# Nanobody mutations against a Halpernia DUF4369 protein

The target is a DUF4369 domain-containing protein from Halpernia, or possibly one domain of it.

Target sequence: MKFLFISLFLVLCSCKTNGDEQARAYIEGKITTSLSTNLVELQLKSENVLISKTTLDPSKNFVLSGPLLGKTFFLVSNQKIKKFTASAILKISKDSLILEFPAGKTYINDLELTLNK

Starting nanobody, numbered sequentially rather than by an antibody scheme: QVQLVESGGGLVQAGGSLRLSCAASGNIANALIMGWYRQTPGSQRELVATIFRRGNRFAGNTNYVDSVKGRFTISGDNAKNTVYLQMSSLKPEDTAVYYCNLFLLNLGRGEVYDYWGQGTQVTVSS

Here is the predicted structure of the unmutated complex.
């Protein structure tokens, strides 16, 4: 089964709620790693709050999506990120565990990560 | 268009159990993710659990925040368009307003919708 549902869309962030409207982060990507996939966990955080989490499955494709609480958000990996590619310019932390997404880059469908053992 | 109604909250003693329900009305055929978030006064709304949908059915992957793993279970009822949060071994730190969330993605129309319920209070007394 294919876990990458969006490869070619520019997706508008249009959110409806019963109580309020809220922007949303949506990240699709794939991972290259020699680690067993059950050892890889990715999180999204906004305003230092966990908004999405996934454990990598055997396809090594992933989706992370959650409500934004501020203008920027972070992808947090439990494994070091050796390299990454995306159409957006992202910042990586000194310990290579965190990618920072700048304001306005809430939908990314082409993130590729290479994780160290 | 889509409305989410939570129920099942209330007051319970530590160690007890509650089952939260979130009934979705409207067309949720393209809903990709449903989940539960919780919020305490003075804090931001945080993830509790998510469940993915495939082919208009609750199936596939579930995810939990570490603090509830082994105690909470998210599940869905396809016939009722309802997601549940079974909470067991409740602790005072689980006290919060619990919100249902539905993320709808329509690939054919490029539509993205994020729906929230109004919340249900869970209070765990020590």
């Amino acid at each position: 089964m294919k876990f990458l549902f969006i490869s070619l869309f520019l997706v508008l962030c249009s959110c409806k709620t019963n109580g309020d409207e809220q922007a949303r982060a949506y990240i699709e990507g794939k991972i290259t790693t020699s680690l067993s996939t059950n050892l890889v966990e990715l999180q999204l955080k906004s305003e230092n709050v966990l908004i999405s989490k996934t454990t990598l499955d055997p396809s090594k494709n992933f989706v992370l999506s959650g409500p934004l609480l501020g203008k920027t958000f972070f992808l947090v990996s439990n494994q070091k990120i050796k390299k990454f590619t995306a159409s957006a310019i992202l910042k990586i932390s000194k310990d290579s565990l965190i990618l920072e997404f700048p304001a306005g880059k809430t939908y990314i469908n082409d993130l590729e990560l290479t994780l160290n053992k | 268009q889509v409305q989410l109604v939570e129920s099942g909250g209330g007051l319970v003693q530590a160690g007890g159990s509650l089952r939260l329900s979130c009934a979705a009305s409207g067309n949720i055929a393209n809903a990709l993710i449903m989940g539960w978030y919780r919020q305490t006064p003075g804090s931001q709304r945080e993830l509790v659990a998510t469940i993915f949908r495939r082919g208009n059915r609750f199936a596939g992957n579930t995810n939990y925040v570490d603090s509830v793993k082994g105690r909470f279970t998210i599940s869905g009822d396809n016939a009722k368009n309802t997601v549940y949060l079974q909470m067991s071994s409740l602790k005072p730190e689980d006290t919060a307003v619990y919100y249902c969330n539905l993320f709808l993605l329509n690939l054919g129309r490029g539509e993205v919708y994020d729906y929230w319920g109004q919340g249900t209070q869970v209070t765990v007394s020590s």

All structures and changes in binding described here come from computation, not from measurement.

## CDR3 and CDR1 around target R24, Y26 and S65

Problem: The starting nanobody is the first baseline, the design a mutant is compared with. Its F103, in CDR3, packs against target R24, Y26 and S65. Imagine a mutant that differs only by F103H. How does its predicted affinity compare?

Solution: It is much lower, and the mutant has no reliable binding pose. Histidine keeps a bulky ring but makes it more polar, which may be hard to accommodate so close to the target's arginine.

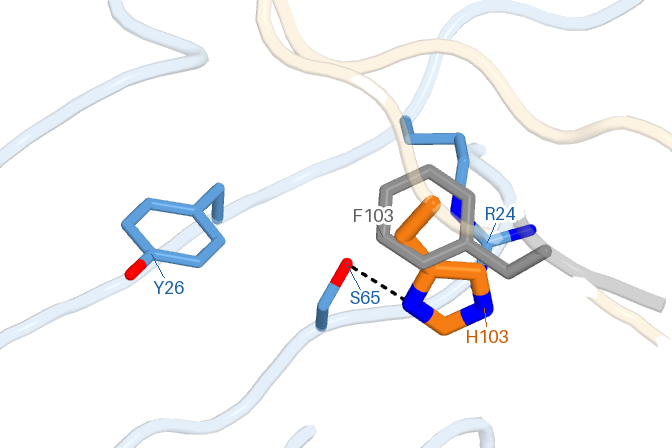
F103H beside target R24, Y26 and S65, with the old side chain in gray, the new one in orange and target residues in blue. Throughout, dashed lines are the polar contacts of just the one model drawn; the text follows the consensus of the predictions, so the two can differ.

Problem: Binder I33, in CDR1, only grazes target S65. What does I33Q do to predicted binding?

Solution: It strengthens it, and this mutant becomes the baseline. Q33 still only grazes S65, but the binder shifts. In CDR3, L105 now reaches target Y107, and V112 packs against target R24 and Y26. The benefit probably comes from this repositioning, though the contacts do not show how glutamine brings it about.

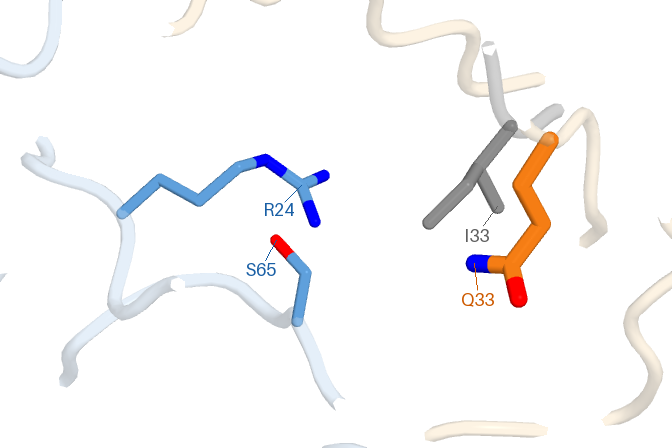
I33Q with target R24 and S65.

## CDR3 near target Y107

Problem: Binder G110, in CDR3, makes faint contact with target Y107. Is G110N predicted to make a better or a worse binder?

Solution: A worse one. N110 finds no lasting partner, and binder V112 loses its packing against target R24 and Y26. Glycine allows backbone shapes that are costly for other residues, so it may help the loop hold V112 in place.

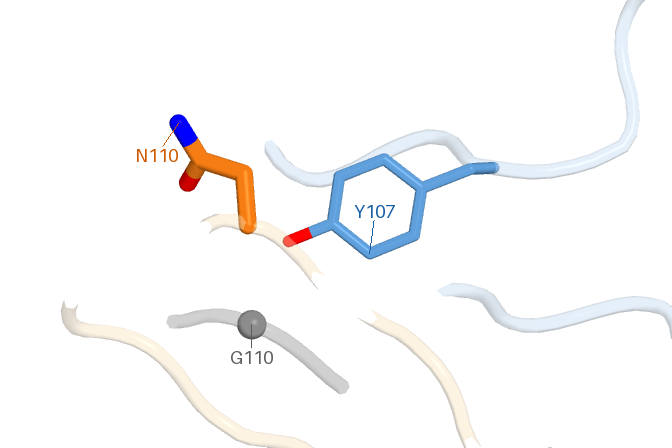
G110N with target Y107.

## CDR2 near target V63

Problem: Binder F52, in CDR2, lightly brushes target V63 in the baseline. Is F52K predicted to undermine binding?

Solution: Yes, severely, and no dependable pose emerges. So light a contact does not explain so large a loss. Lysine may put an unpaired charge beside a nonpolar patch, or the phenyl ring may support the nanobody's own structure.

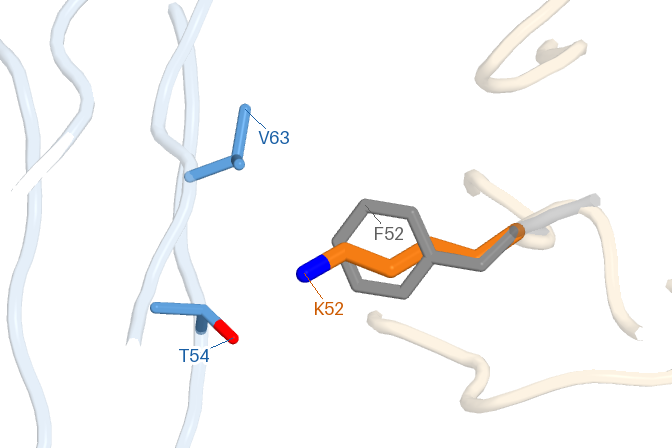
F52K overlaid on the baseline's pose, with target T54 and V63.

## CDR3 along target R24, Y26 and Y107

Problem: Binder N101, in CDR3, forms a hydrogen bond with target R24. How does the predicted affinity of an N101Y mutant compare with the baseline's?

Solution: It is far lower, and the binder's placement becomes uncertain. Tyrosine can form hydrogen bonds too, but its hydroxyl lies much farther from the backbone. It probably cannot reproduce the geometry of asparagine's short amide.

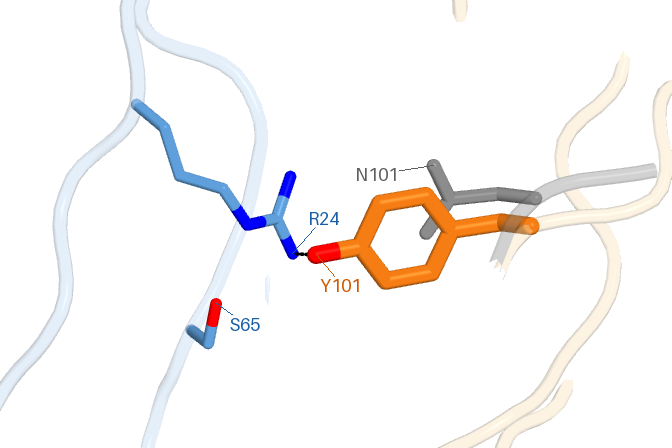
N101Y with target R24 and S65.

Problem: Binder L105, in CDR3, rests against target Y26 and Y107. What is the computed effect of L105V?

Solution: Binding strengthens, and the baseline is now I33Q+L105V. V105 keeps the contact with Y26 and gives up Y107, while the binder's framework residue Y37 gains packing against target I51. The shorter, still nonpolar side chain may let the rest of the nanobody settle closer.

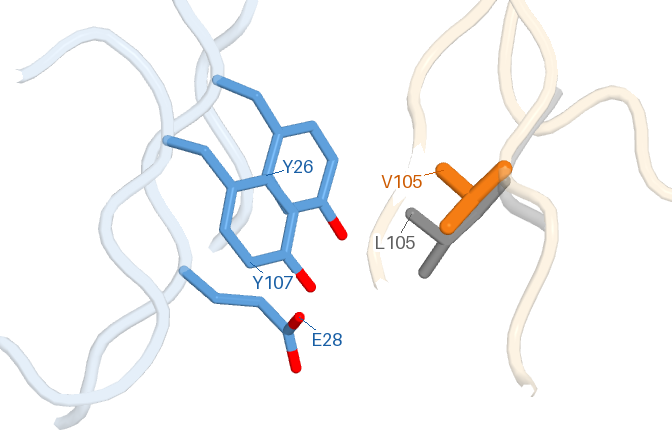
L105V with target Y26, E28 and Y107.

Problem: Binder D114, in CDR3, packs against target R24 and forms a salt bridge with it. Would you expect D114Y to give a better or a worse binder?

Solution: A much worse one is predicted, without a well-defined pose. Tyrosine has no negative charge to pair with the arginine. Losing the salt bridge is a likely cause, although this mutation also adds considerable bulk.

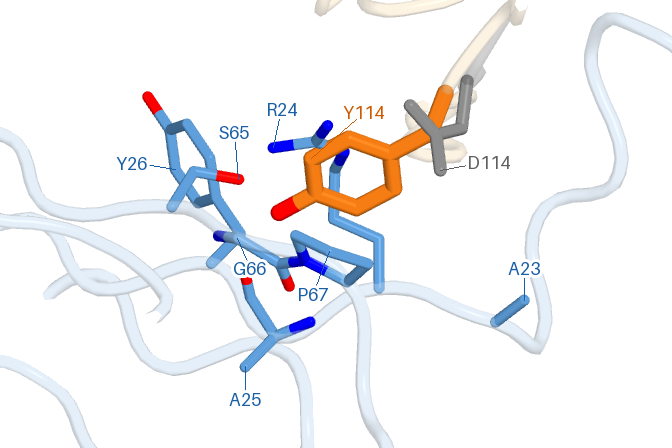
D114Y overlaid on the baseline's pose, with target A23, R24, A25, Y26, S65, G66 and P67.

Problem: The baseline retains D114 and its salt bridge to target R24. Does D114T, which supplies a small polar side chain, undermine predicted binding?

Solution: Yes, heavily, and again no trustworthy pose is found. Threonine is close to aspartate in size and can form hydrogen bonds, but it is neutral. That points to the missing charge, more than bulk, as the trouble with both replacements.

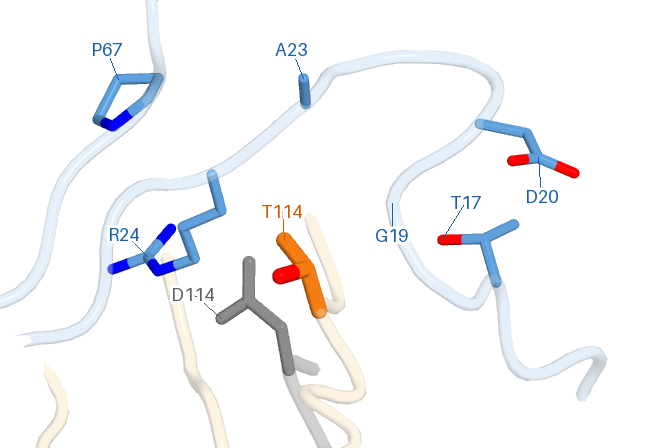
D114T with target T17, G19, D20, A23, R24 and P67.

Problem: Binder V112, in CDR3, nestles against target R24, Y26 and Y107. Imagine the baseline with V112P. How does its modelled affinity compare?

Solution: It falls sharply, and the complex has no reliable arrangement. Proline is nonpolar like valine, but it restricts the backbone and lacks an amide hydrogen. It may bend the loop away from the target while also removing valine's branched packing surface.

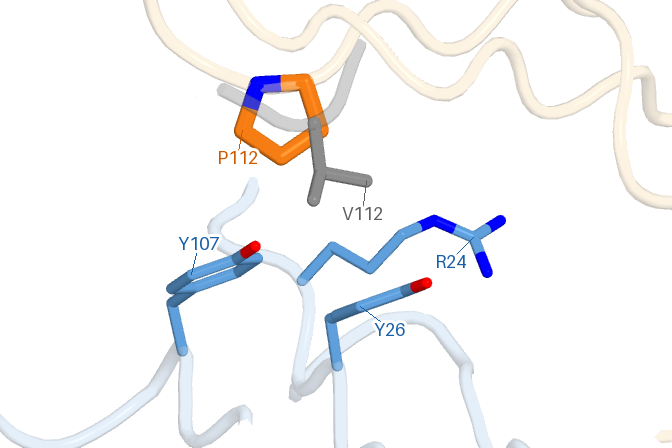
V112P with target R24, Y26 and Y107.

Problem: Binder N101 still forms its hydrogen bond with target R24 now that the baseline includes L105V. What does N101Y do to predicted binding in this background?

Solution: It greatly weakens it, once more leaving the pose unresolved. The same result in both backgrounds suggests a local mismatch between tyrosine and this site, one that shortening binder residue 105 does not relieve.

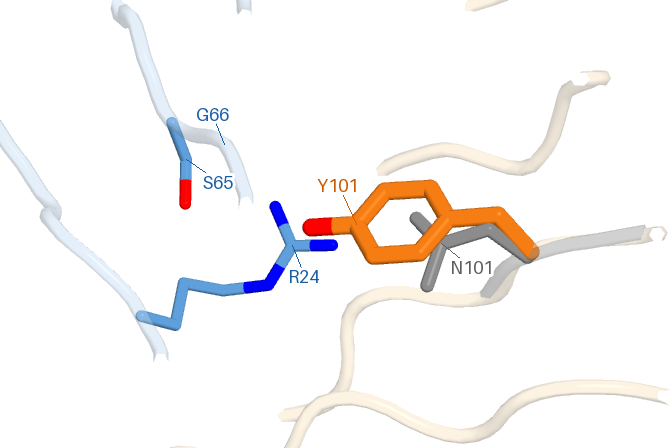
N101Y overlaid on the baseline's pose, with target R24, S65 and G66.

Problem: Binder F103 continues to lie against target R24, Y26 and S65. Is F103L predicted to make the nanobody a better or a worse binder?

Solution: A far worse one, with no convincing pose. Leucine preserves hydrophobicity, so that property alone is evidently not enough. Like histidine, it may take up much of the same space without matching the phenyl ring's fit.

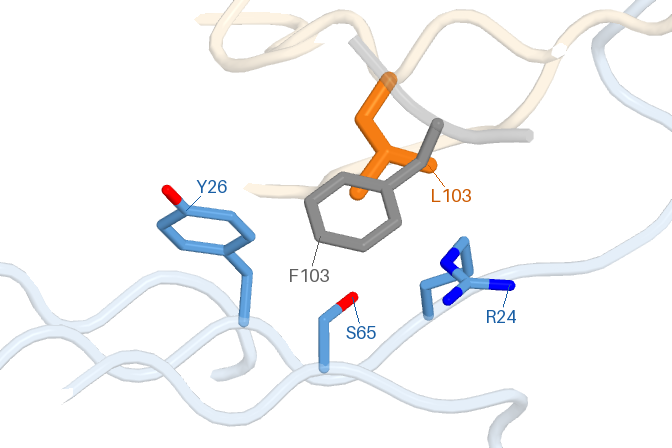
F103L with target R24, Y26 and S65.

Problem: Binder V112 is again the site, packed against target R24, Y26 and Y107. Does V112A undermine the baseline's modelled binding?

Solution: Yes, by a wide margin, and the binder has no settled position. Alanine avoids proline's backbone restrictions but lacks valine's two branching methyl groups. Together, these mutants suggest that the side chain's shape and reach matter here.

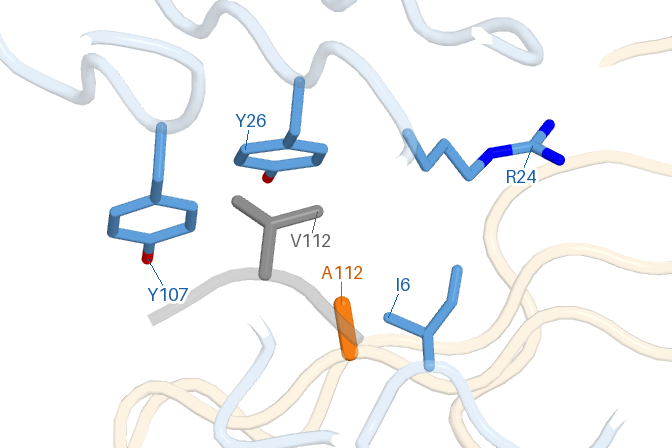
V112A with target I6, R24, Y26 and Y107.

## CDR1 at target Y26

Problem: Binder L32, in CDR1, leans on target Y26. If L32P is the only change, how does predicted affinity compare?

Solution: It is roughly unchanged, and the baseline keeps its leucine. P32 makes no persistent contact with the target, so the original contact appears dispensable. Binder F103, V105 and V112 also touch Y26 in the baseline and may be enough to cover it.

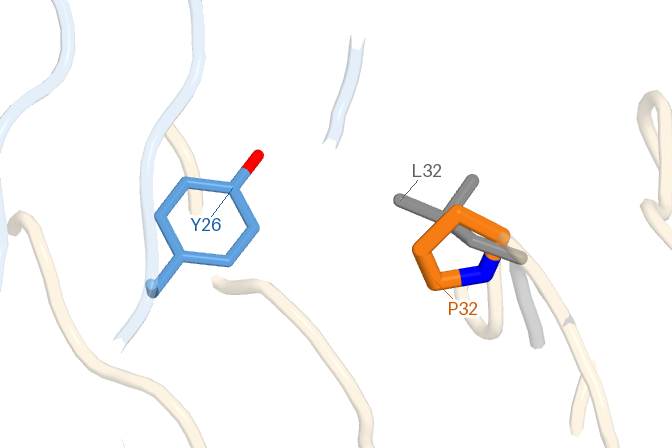
L32P with target Y26.

## CDR3 around target R24

Problem: Binder F103 sets its ring against target R24, Y26 and S65. What does F103A do to predicted binding?

Solution: It strengthens it greatly, making I33Q+F103A+L105V the baseline. Of those target residues, A103 touches only R24, and the binder shifts. Binder Q33 gains a hydrogen bond to R24, V112 forms a backbone-to-backbone hydrogen bond with it, and Y113 packs against target A23. Binder V105 loses contact with Y26.

Removing the ring probably makes room for a better fit around the arginine. Histidine and leucine may be too large to allow that shift, yet unable to support the earlier pose.

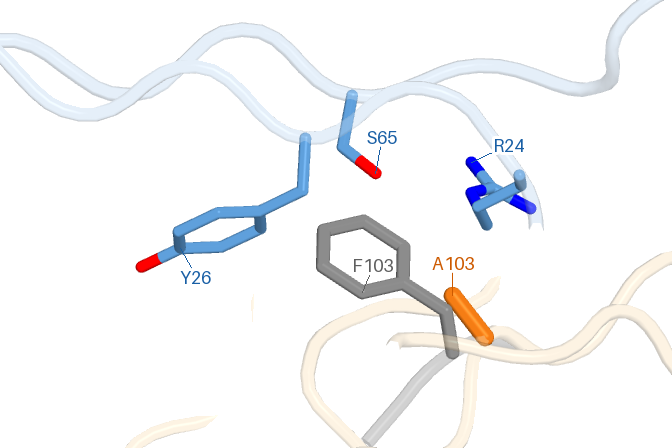
F103A with target R24, Y26 and S65.

Problem: Binder N101 keeps its hydrogen bond to target R24 in this new pose. Is N101S expected to give a better or a worse binder?

Solution: A much worse one is predicted, and no clear pose remains. Serine is polar but shorter than asparagine and may not reach the arginine. Since larger tyrosine also fares badly, the site seems to depend on the amide's particular length and orientation.

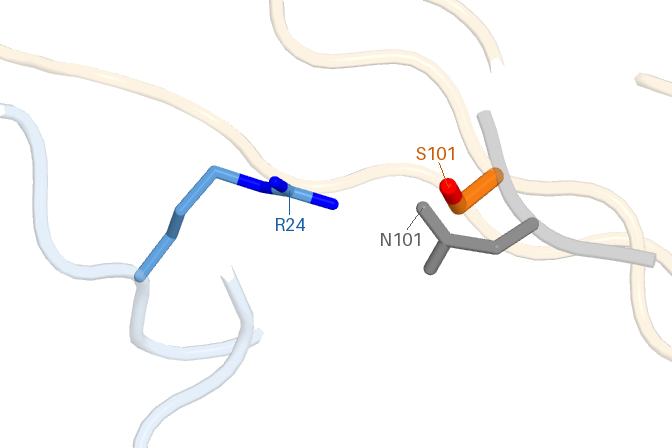
N101S with target R24.

Problem: Binder D114 now packs against target P67 as well as R24, and keeps the salt bridge to R24. Does D114F undermine predicted binding?

Solution: Yes, drastically, with no credible pose. A phenyl ring could in principle stack against proline or arginine, but it cannot supply a countercharge. Tyrosine, threonine and phenylalanine all lack that charge, making it the simplest explanation for their shared outcome.

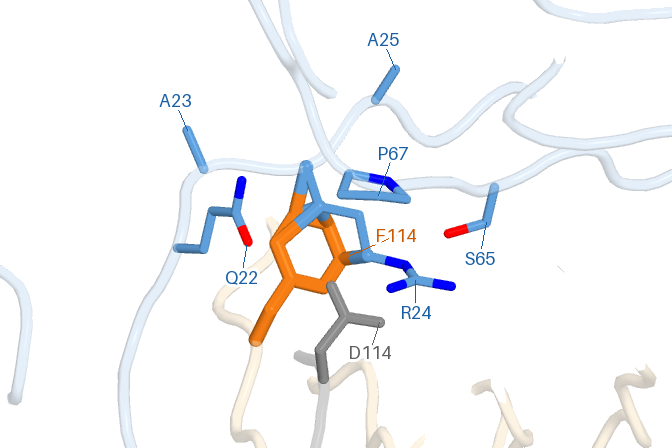
D114F with target Q22, A23, R24, A25, S65 and P67.

## The whole interface

The best design is I33Q+F103A+L105V. It is predicted to bind far better than the starting nanobody, and its interface is modelled with confidence.

Final sequence: QVQLVESGGGLVQAGGSLRLSCAASGNIANALQMGWYRQTPGSQRELVATIFRRGNRFAGNTNYVDSVKGRFTISGDNAKNTVYLQMSSLKPEDTAVYYCNLALVNLGRGEVYDYWGQGTQVTVSS

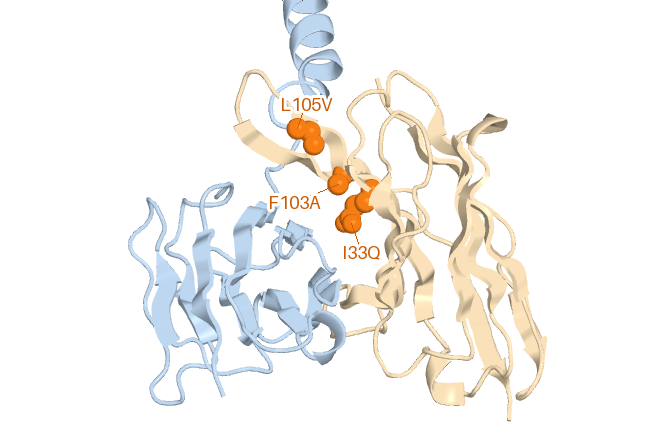
The final complex, with the target in pale blue, the binder in pale orange and side chains that differ from the start as orange spheres.

The predictions favor a binder that closely surrounds target R24. That means a negative charge at binder position 114, asparagine's amide at 101 and glutamine at 33 as another hydrogen-bond partner. Valine at 112 holds R24 through its backbone and packs against target R24, Y26 and Y107. Small alanine is favored at 103, apparently because it lets these neighbors approach. The predictions also prefer valine to leucine at 105, glycine to asparagine at 110 and phenylalanine to lysine at 52, while L32 seems less important.

The nanobody's framework supplies another large part of the modelled interface, along the target strand from V49 to K53. Binder L47 pairs backbones with target L50, Y37 bonds to the backbone of target I51, and binder N63, Y64 and D66 engage target K53 through hydrogen bonds and a salt bridge. Binder Q44, V65 and W116 add packing. These framework positions are untested, so their ideal side chains remain unknown.

Above all, the predictions argue against neutralizing binder D114, lengthening or shortening N101, placing proline or alanine at 112, putting lysine at 52, or using histidine or leucine at 103.